The target was the bacterial antitoxin HigA-1: MRKTKRRPVSVGEMLKVEFLEPMGITSKALAEAMGVHRNTVSNLINGGVLTAPVAIKLAAALGNTPEFWLNIQHAVDLWDTRNRYQEEAKFVKPLFVSLEQSART

The starting binder was a nanobody: EVQLVESGGGVVQPGGSLRLSCAASGFTLPFFMMYWYRQAAGIERELIASIFRSGRTYYVDSVKGRFTISRDNSENTMYLQMNSLRAEDTGLYYCARVVIVDKATGGLAQYWGQGTLVTVSS

Predicted starting complex, target first:
Amino acid sequence: MRKTKRRPVSVGEMLKVEFLEPMGITSKALAEAMGVHRNTVSNLINGGVLTAPVAIKLAAALGNTPEFWLNIQHAVDLWDTRNRYQEEAKFVKPLFVSLEQSART
Amino acid sequence: EVQLVESGGGVVQPGGSLRLSCAASGFTLPFFMMYWYRQAAGIERELIASIFRSGRTYYVDSVKGRFTISRDNSENTMYLQMNSLRAEDTGLYYCARVVIVDKATGGLAQYWGQGTLVTVSS
């Protein structure tokens, strides 16, 4: 199975395309339902990072789960940082190397 | 009048399969975001799967890879194919349509069916 090289859909893109636009709800109206400042929703729409407290309120307002939103944010975070993977991971020592010695037999 | 009728529940052995149906009347099902929920005895309903107007789907981790949501526009019906069933999948299964009750405040409500009982037992 081949993995795509495209950046994953962001929380903001998912919220805009699958929820707000089809429902005809403004960012301001959603923020009011969530009990947050309108900038919280507009920042998400513009690519801002989702936090767990905001994910709980978003899920409550939209009838889904905080995990739905947090998993989307996780995928974006991993994709955004993969360019640095080889650089930073080179200094990490795998635990199993010292535990899986060459066969003595 | 908006109605949702779930069916296809029953008793099945662990590892078995069932296909649930959610027949819609009073609206055109593919134009709305639809959810599947389940409820075990004494527990709150939990979301398990979604299908968006676009056709994109989502599954919670506990059912991902085992359950598949689909819809048939000609029959105005949504389905949940459940494979590799486990005892913890036992519960009452509901489909739901998300609806807006107040566009100014973003208030949402859901229409529900009566549910269909799934029992997974050896």
């Amino acid at each position: 199975m081949r993995k795509t090289k495209r950046r994953p859909v962001s929380v903001g893109e998912m919220l805009k395309v699958e929820f707000l636009e089809p429902m005809g709800i403004t960012s301001k109206a959603l923020a009011e339902a969530m009990g947050v400042h309108r900038n919280t929703v507009s920042n998400l729409i513009n690519g801002g990072v989702l936090t767990a407290p905001v994910a709980i309120k978003l899920a409550a307002a939209l009838g889904n789960t905080p995990e739905f939103w947090l998993n989307i944010q996780h995928a974006v975070d991993l994709w955004d940082t993969r360019n640095r993977y080889q650089e930073e991971a080179k200094f990490v020592k795998p635990l199993f190397v010292s535990l899986e010695q060459s066969a003595r037999t | 009048e908006v109605q949702l009728v779930e069916s296809g529940g029953g008793v099945v052995q662990p590892g078995g399969s069932l296909r649930l149906s959610c027949a819609a009347s009073g609206f055109t099902l593919p134009f709305f975001m639809m959810y599947w929920y389940r409820q075990a005895a004494g527990i709150e309903r939990e979301l398990i799967a979604s299908i968006f107007r676009s056709g994109r789907t989502y599954y919670v981790d506990s059912v991902k890879g085992r359950f598949t949501i689909s819809r048939d526009n000609s029959e105005n019906t949504m389905y949940l194919q459940m494979n590799s069933l486990r005892a913890e999948d036992t519960g009452l299964y509901y489909c739901a349509r998300v609806v807006i009750v107040d566009k100014a405040t973003g208030g949402l409500a859901q229409y529900w069916g009566q549910g269909t009982l799934v029992t997974v037992s050896s």

The site combined a largely hydrophobic helical surface (target M14, F19, M23, L62 and F68) with the acidic E18 and a loop running from G63 to T65. In the starting nanobody, CDR2 lay over target M14, E18, F19 and F68, while CDR3 covered M23, I25 and L62. CDR1 reached F19 and, together with the framework, met the loop. Numbering is sequential along each chain and follows no antibody scheme. All structures and outcomes here were computed from predicted interfaces, and none was measured.

The predicted effect of Y35F+R56E+Y58D+G106V was weaker binding than the starting design. The mutant could not be placed reliably, so only the old contacts offered clues. Binder Y35 had hydrogen-bonded to the backbone of target L62, R56 had formed a salt bridge with target E18, and Y58 had rested on target F68, while G106 was peripheral. Removing a hydroxyl, putting an acid beside an acid and replacing a packing ring with a charge could each have hurt.

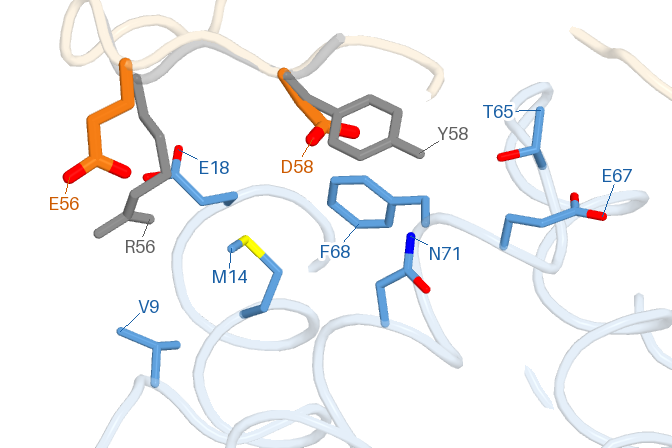
Y58D and R56E are laid onto the parent's pose near target M14, E18 and F68, with old side chains in gray, new ones in orange and target residues in blue. Here and below, any dashes link polar atoms that lie close in one sampled model; some don't hold up in repeat predictions, and the text doesn't count them.

The short version for Y35W+R56S+V98I+T105Y: worse predicted binding. No dependable pose emerged. Serine was probably too short to replace binder R56 against target M14 and E18, and tryptophan at 35 may have crowded target L62 and G63. In CDR3, V98 had contacted target M23 and T105 had only grazed the surface. No single swap could be blamed.

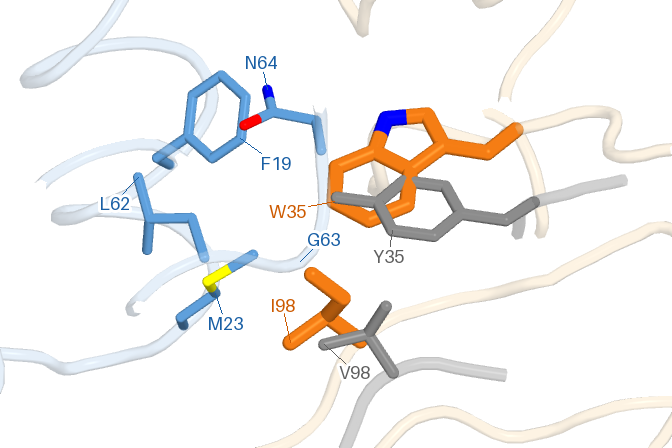
Y35W and V98I are shown with target F19, M23, L62, G63 and N64.

Binding after Y35P+F52E+R53Y+L108R was predicted to be weaker, and the mutant's placement was uncertain. Binder F52 had lain against target E18, F19 and F68, and L108 against target M23 and L62, so both swaps brought charge to largely nonpolar surfaces. Proline at 35 removed a hydrogen-bonding side chain and may have distorted its strand. Binder R53 had scarcely reached target P22.

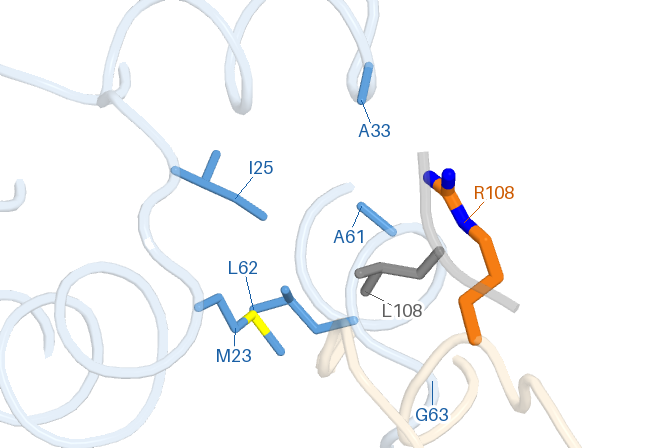
L108R is laid onto the parent's pose beside target M23, I25 and L62.

The predicted effect of F32L+K103R+L108I+Q110D was much stronger binding. In CDR1, F32 had made no consistent contact, whereas L32 settled on target P22 and M23. In CDR3, I108 kept the contacts with target M23 and L62, R103 brushed target P22 and M23, and position 110 stayed unengaged.

The whole nanobody also shifted. Binder Y35 and Y37 lost their hydrogen bonds to the target backbone at L62 and G63, but CDR2 gained ground: F52 reached target M14, R56 added a salt bridge to target E13, and Y58 reached target I72. Leucine may have fitted where phenylalanine could not, although the shift belonged to all four swaps together. This mutant became the parent sequence.

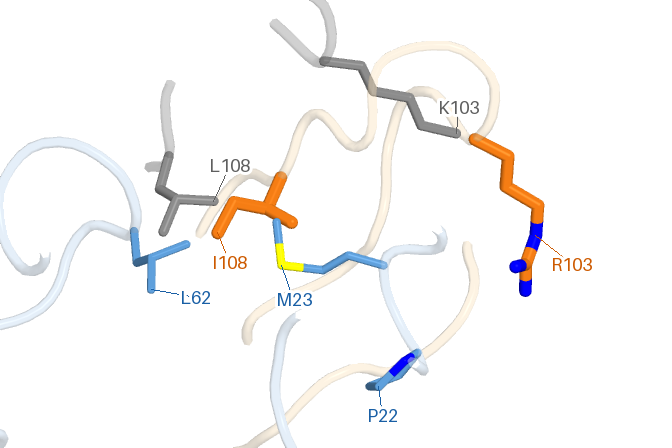
L108I and K103R are shown near target P22, M23 and L62, with the old binder laid onto the new pose.

The short version for T105W: much worse predicted binding than the new parent. T105 in CDR3 had only skimmed target I25, and the mutant had no trustworthy pose. So slight a contact did not explain the loss, though the bulky indole might have altered the loop's conformation.

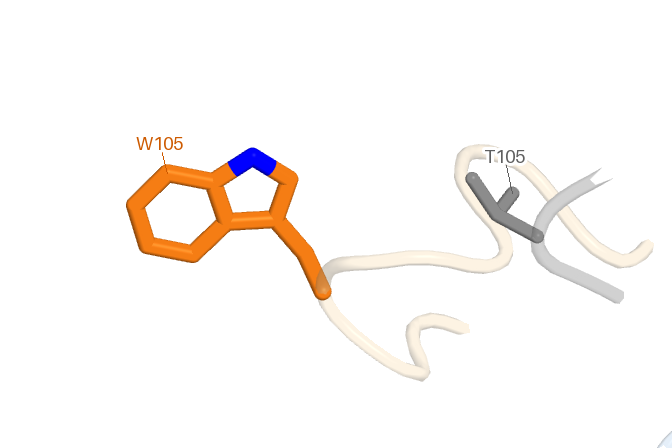
T105W is laid onto the parent's pose, with no target residue close enough to be drawn.

Binding after D110Q was modelled as stronger. The aspartate in CDR3 had found no steady partner, while the restored glutamine hydrogen-bonded to the backbone of target G63. Glutamine is longer and can donate a hydrogen bond, which probably suited that backbone. The earlier gain therefore seemed to have come despite Q110D. Q110 was carried forward in the parent sequence.

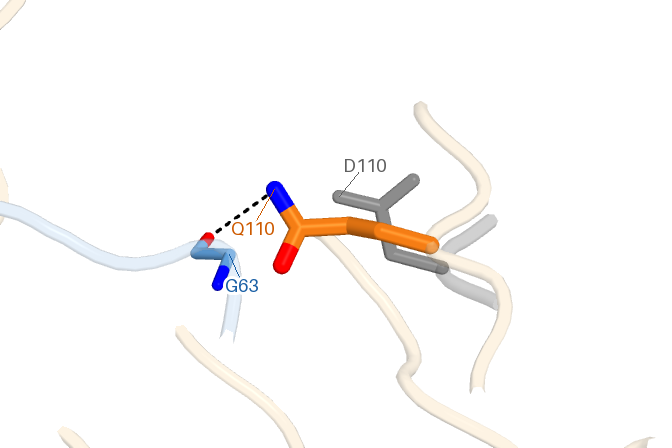
D110Q is shown beside target G63.

The expected effect of R56I+Y58N+T105L+I108F was far weaker binding. With no reliable pose, the explanation rested on what had been removed: the charge of binder R56, which paired with target E13 and E18, and the ring of Y58, which covered target F68 and I72. Phenylalanine at 108 may also have fitted poorly against target M23 and L62, while position 105 had little contact to lose.

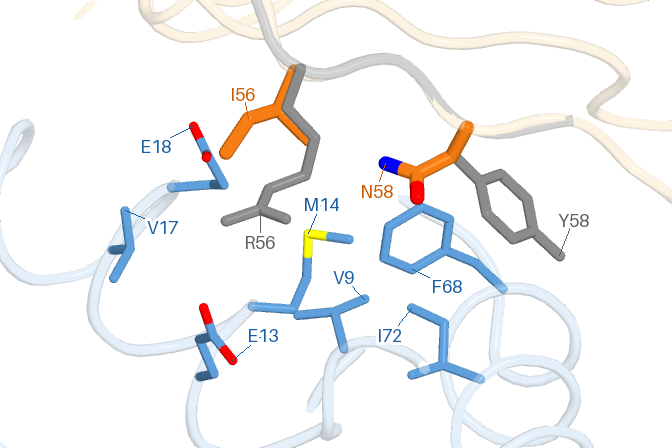
R56I and Y58N are laid onto the parent's pose near target E13, M14, E18, F68 and I72.

The short version for Y58D alone: much worse modelled binding. The mutant could not be positioned with confidence. Tyrosine had offered target F68 and I72 a broad aromatic face, whereas aspartate is short and costly to strip of water. This single swap suggested that the CDR2 ring mattered in its own right.

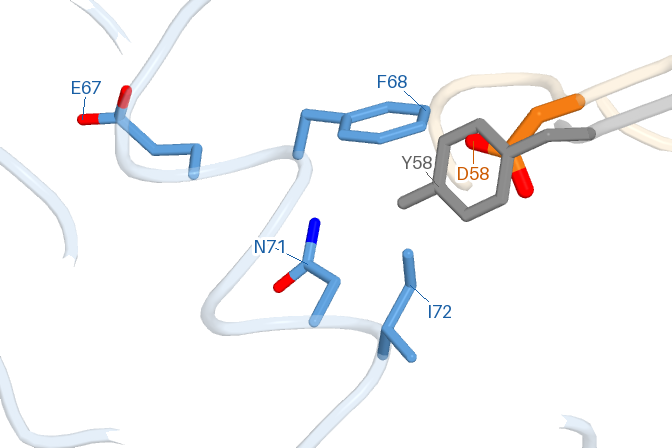
Y58D is shown with target E67, F68, N71 and I72.

Binding after M33E was predicted to be far weaker. This CDR1 position touched target F19 both before and after, so the contact survived while its chemistry changed. The probable cost was holding a carboxylate against a nonpolar ring without a compensating charge.

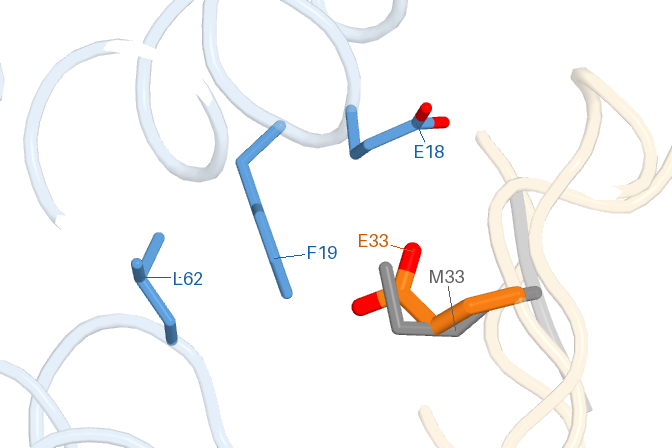
M33E is shown with target E18, F19 and L62.

The computed effect of Q110R was a large drop in binding. Arginine kept the hydrogen bond to the backbone of target G63, but binder Y35 lost one that it made to target N64 in the parent sequence. The longer, charged side chain may have disturbed the neighbouring fit along this loop.

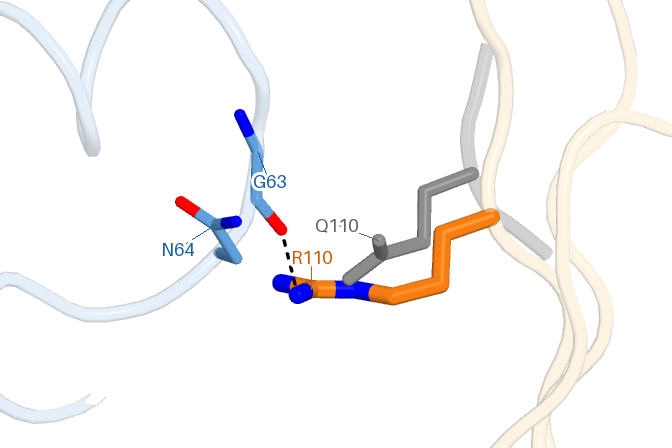
Q110R is shown beside target G63 and N64.

The short version for I100W+T105Y+G106R+Q110S: far worse predicted binding. Within CDR3, W100 pressed against target P22 and M23, which isoleucine had only brushed. However, S110 lost the hydrogen bond to target G63, Y105 remained marginal, and R106 found no stable partner. The added packing apparently could not offset the costs, which could not be assigned to one swap.

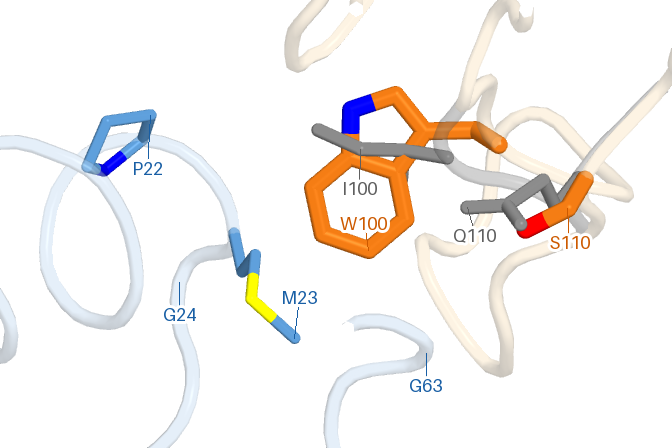
I100W and Q110S are shown with target P22, M23, G24 and G63.

Binding after F52D was computed to be much weaker, with no convincing pose. Binder F52 had sat at the heart of the CDR2 contact, among target M14, E18, F19 and F68. Aspartate removed that ring and would have brought negative charge close to E18, both plausible reasons for the loss.

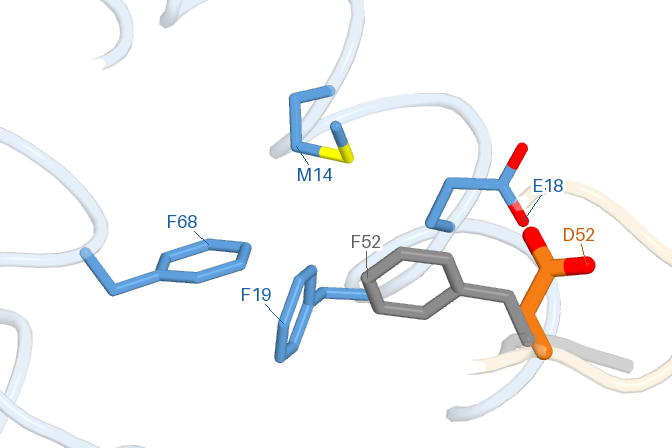
F52D is laid onto the parent's pose among target M14, E18, F19 and F68.

The predicted effect of M33V was stronger binding. Valine gave up methionine's contact with target F19 and made no steady one itself, but neighbouring binder L32 now reached F19 as well as P22 and M23. A compact, β-branched residue may have made room for the leucine or steadied CDR1. V33 joined the parent sequence.

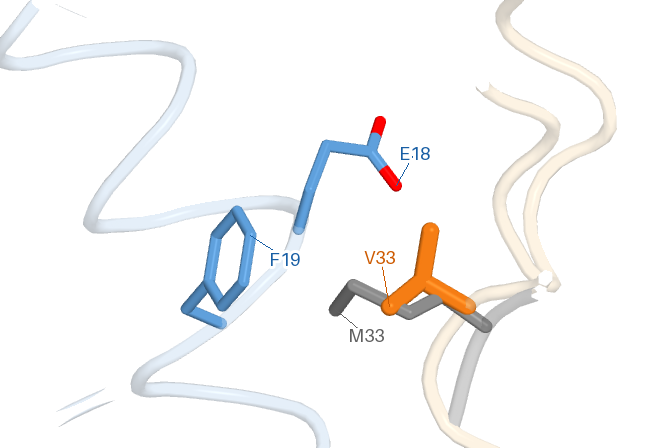
M33V is shown near target E18 and F19.

The short version for R56D+Y58V+T105N+I108M: much worse modelled binding. Where binder R56 had paired with target E13 and E18, D56 placed a like charge beside E18. V58 still met target F68 but no longer reached I72. In CDR3, N105 still skimmed target I25 and M108 still covered target M23 and L62, making the CDR2 swaps the likelier causes.

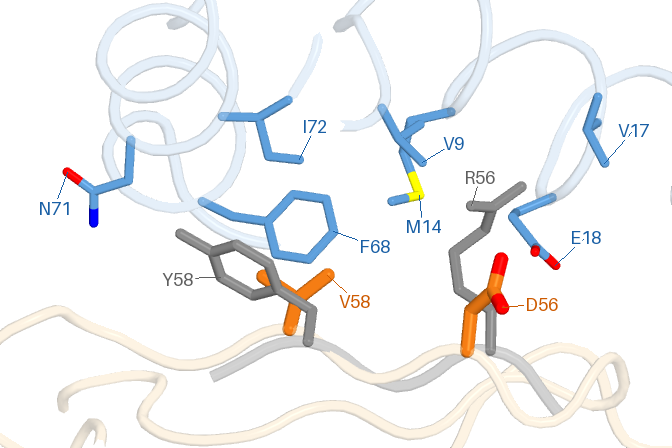
R56D and Y58V are shown with target M14, E18, F68 and I72.

Binding after L32Y was expected to be far weaker. Binder L32 had nestled against target F19, P22 and M23, and the tyrosine mutant could not be placed reliably. Since the original phenylalanine had made no steady contact either, this spot seemed to suit a branched aliphatic side chain better than a large ring.

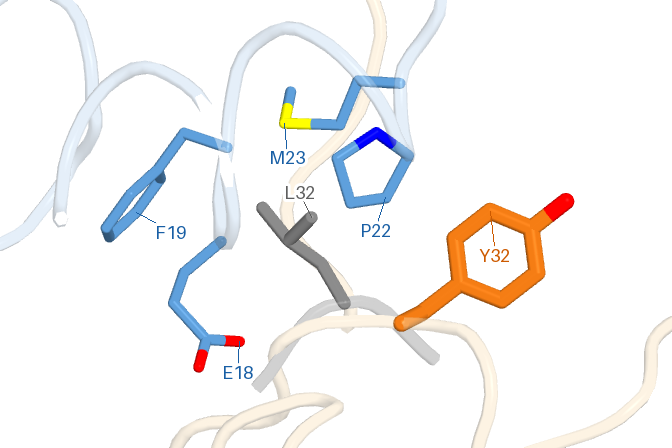
L32Y is shown with target E18, F19, P22 and M23.

The predicted effect of V33M+R103P+A104S+I108L was much weaker binding. In the parent sequence, R103 hydrogen-bonded to the backbone of target P22; proline lost that bond and may have constrained CDR3. Binder M33 returned to target F19, undoing a favorable swap, while L108 kept the same partners and S104 stayed unengaged. Elsewhere, binder R53 gained contact with target P22 and Y58 a hydrogen bond to target N71, but framework L47 left target F68. New contacts alone were thus a poor guide to the outcome.

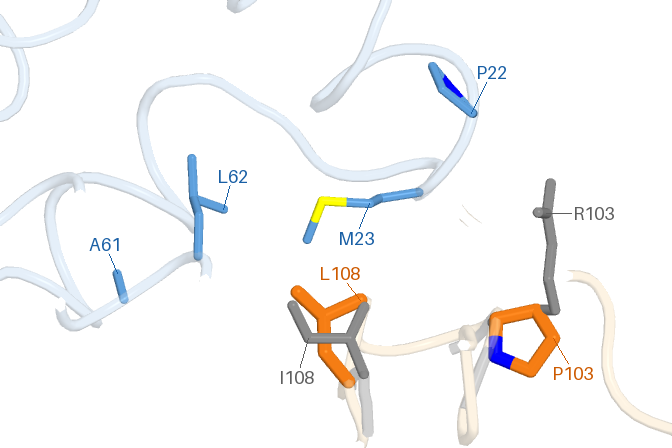
I108L and R103P are shown with target P22, M23, A61 and L62.

The best design overall was the parent sequence established by M33V: EVQLVESGGGVVQPGGSLRLSCAASGFTLPFLVMYWYRQAAGIERELIASIFRSGRTYYVDSVKGRFTISRDNSENTMYLQMNSLRAEDTGLYYCARVVIVDRATGGIAQYWGQGTLVTVSS

It differed from the start by F32L+M33V+K103R+L108I, was predicted to bind far better, and had a confidently modelled interface.

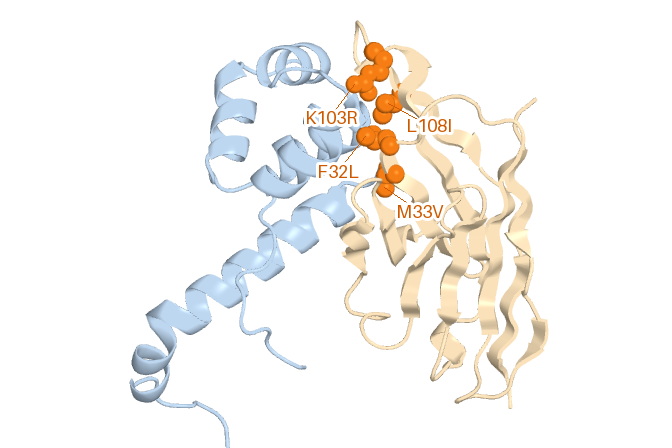
The whole final complex is shown with the target in pale blue, the binder in pale orange and the side chains that differ from the start as orange spheres.

Against HigA-1, the predictions favored a hydrophobic core with specific polar contacts around it. In CDR2, that meant aromatic rings at 52, against target M14, F19 and F68, and at 58, against target F68 and I72. Beside them, binder R56 paired with target E13 and E18, although it was only ever swapped alongside other residues. Branched aliphatic side chains suited the patch around target M23, with leucine at binder 32 and isoleucine at 108, supported by a small valine at 33. At the edges, binder Q110 and R103 hydrogen-bonded to the target backbone at G63 and P22, and Y35 to target N64. Binder S54 and L47 also contacted the target, at E18 and F68, but were never varied.

The predictions disfavored acids at binder 33, 52 and 58, and probably at 56, as well as tyrosine at 32, tryptophan at 105 and arginine at 110. They favored keeping the CDR2 rings and positive charge, fitting modest nonpolar side chains around target F19 and M23, and offering a neutral amide to the backbone of target G63.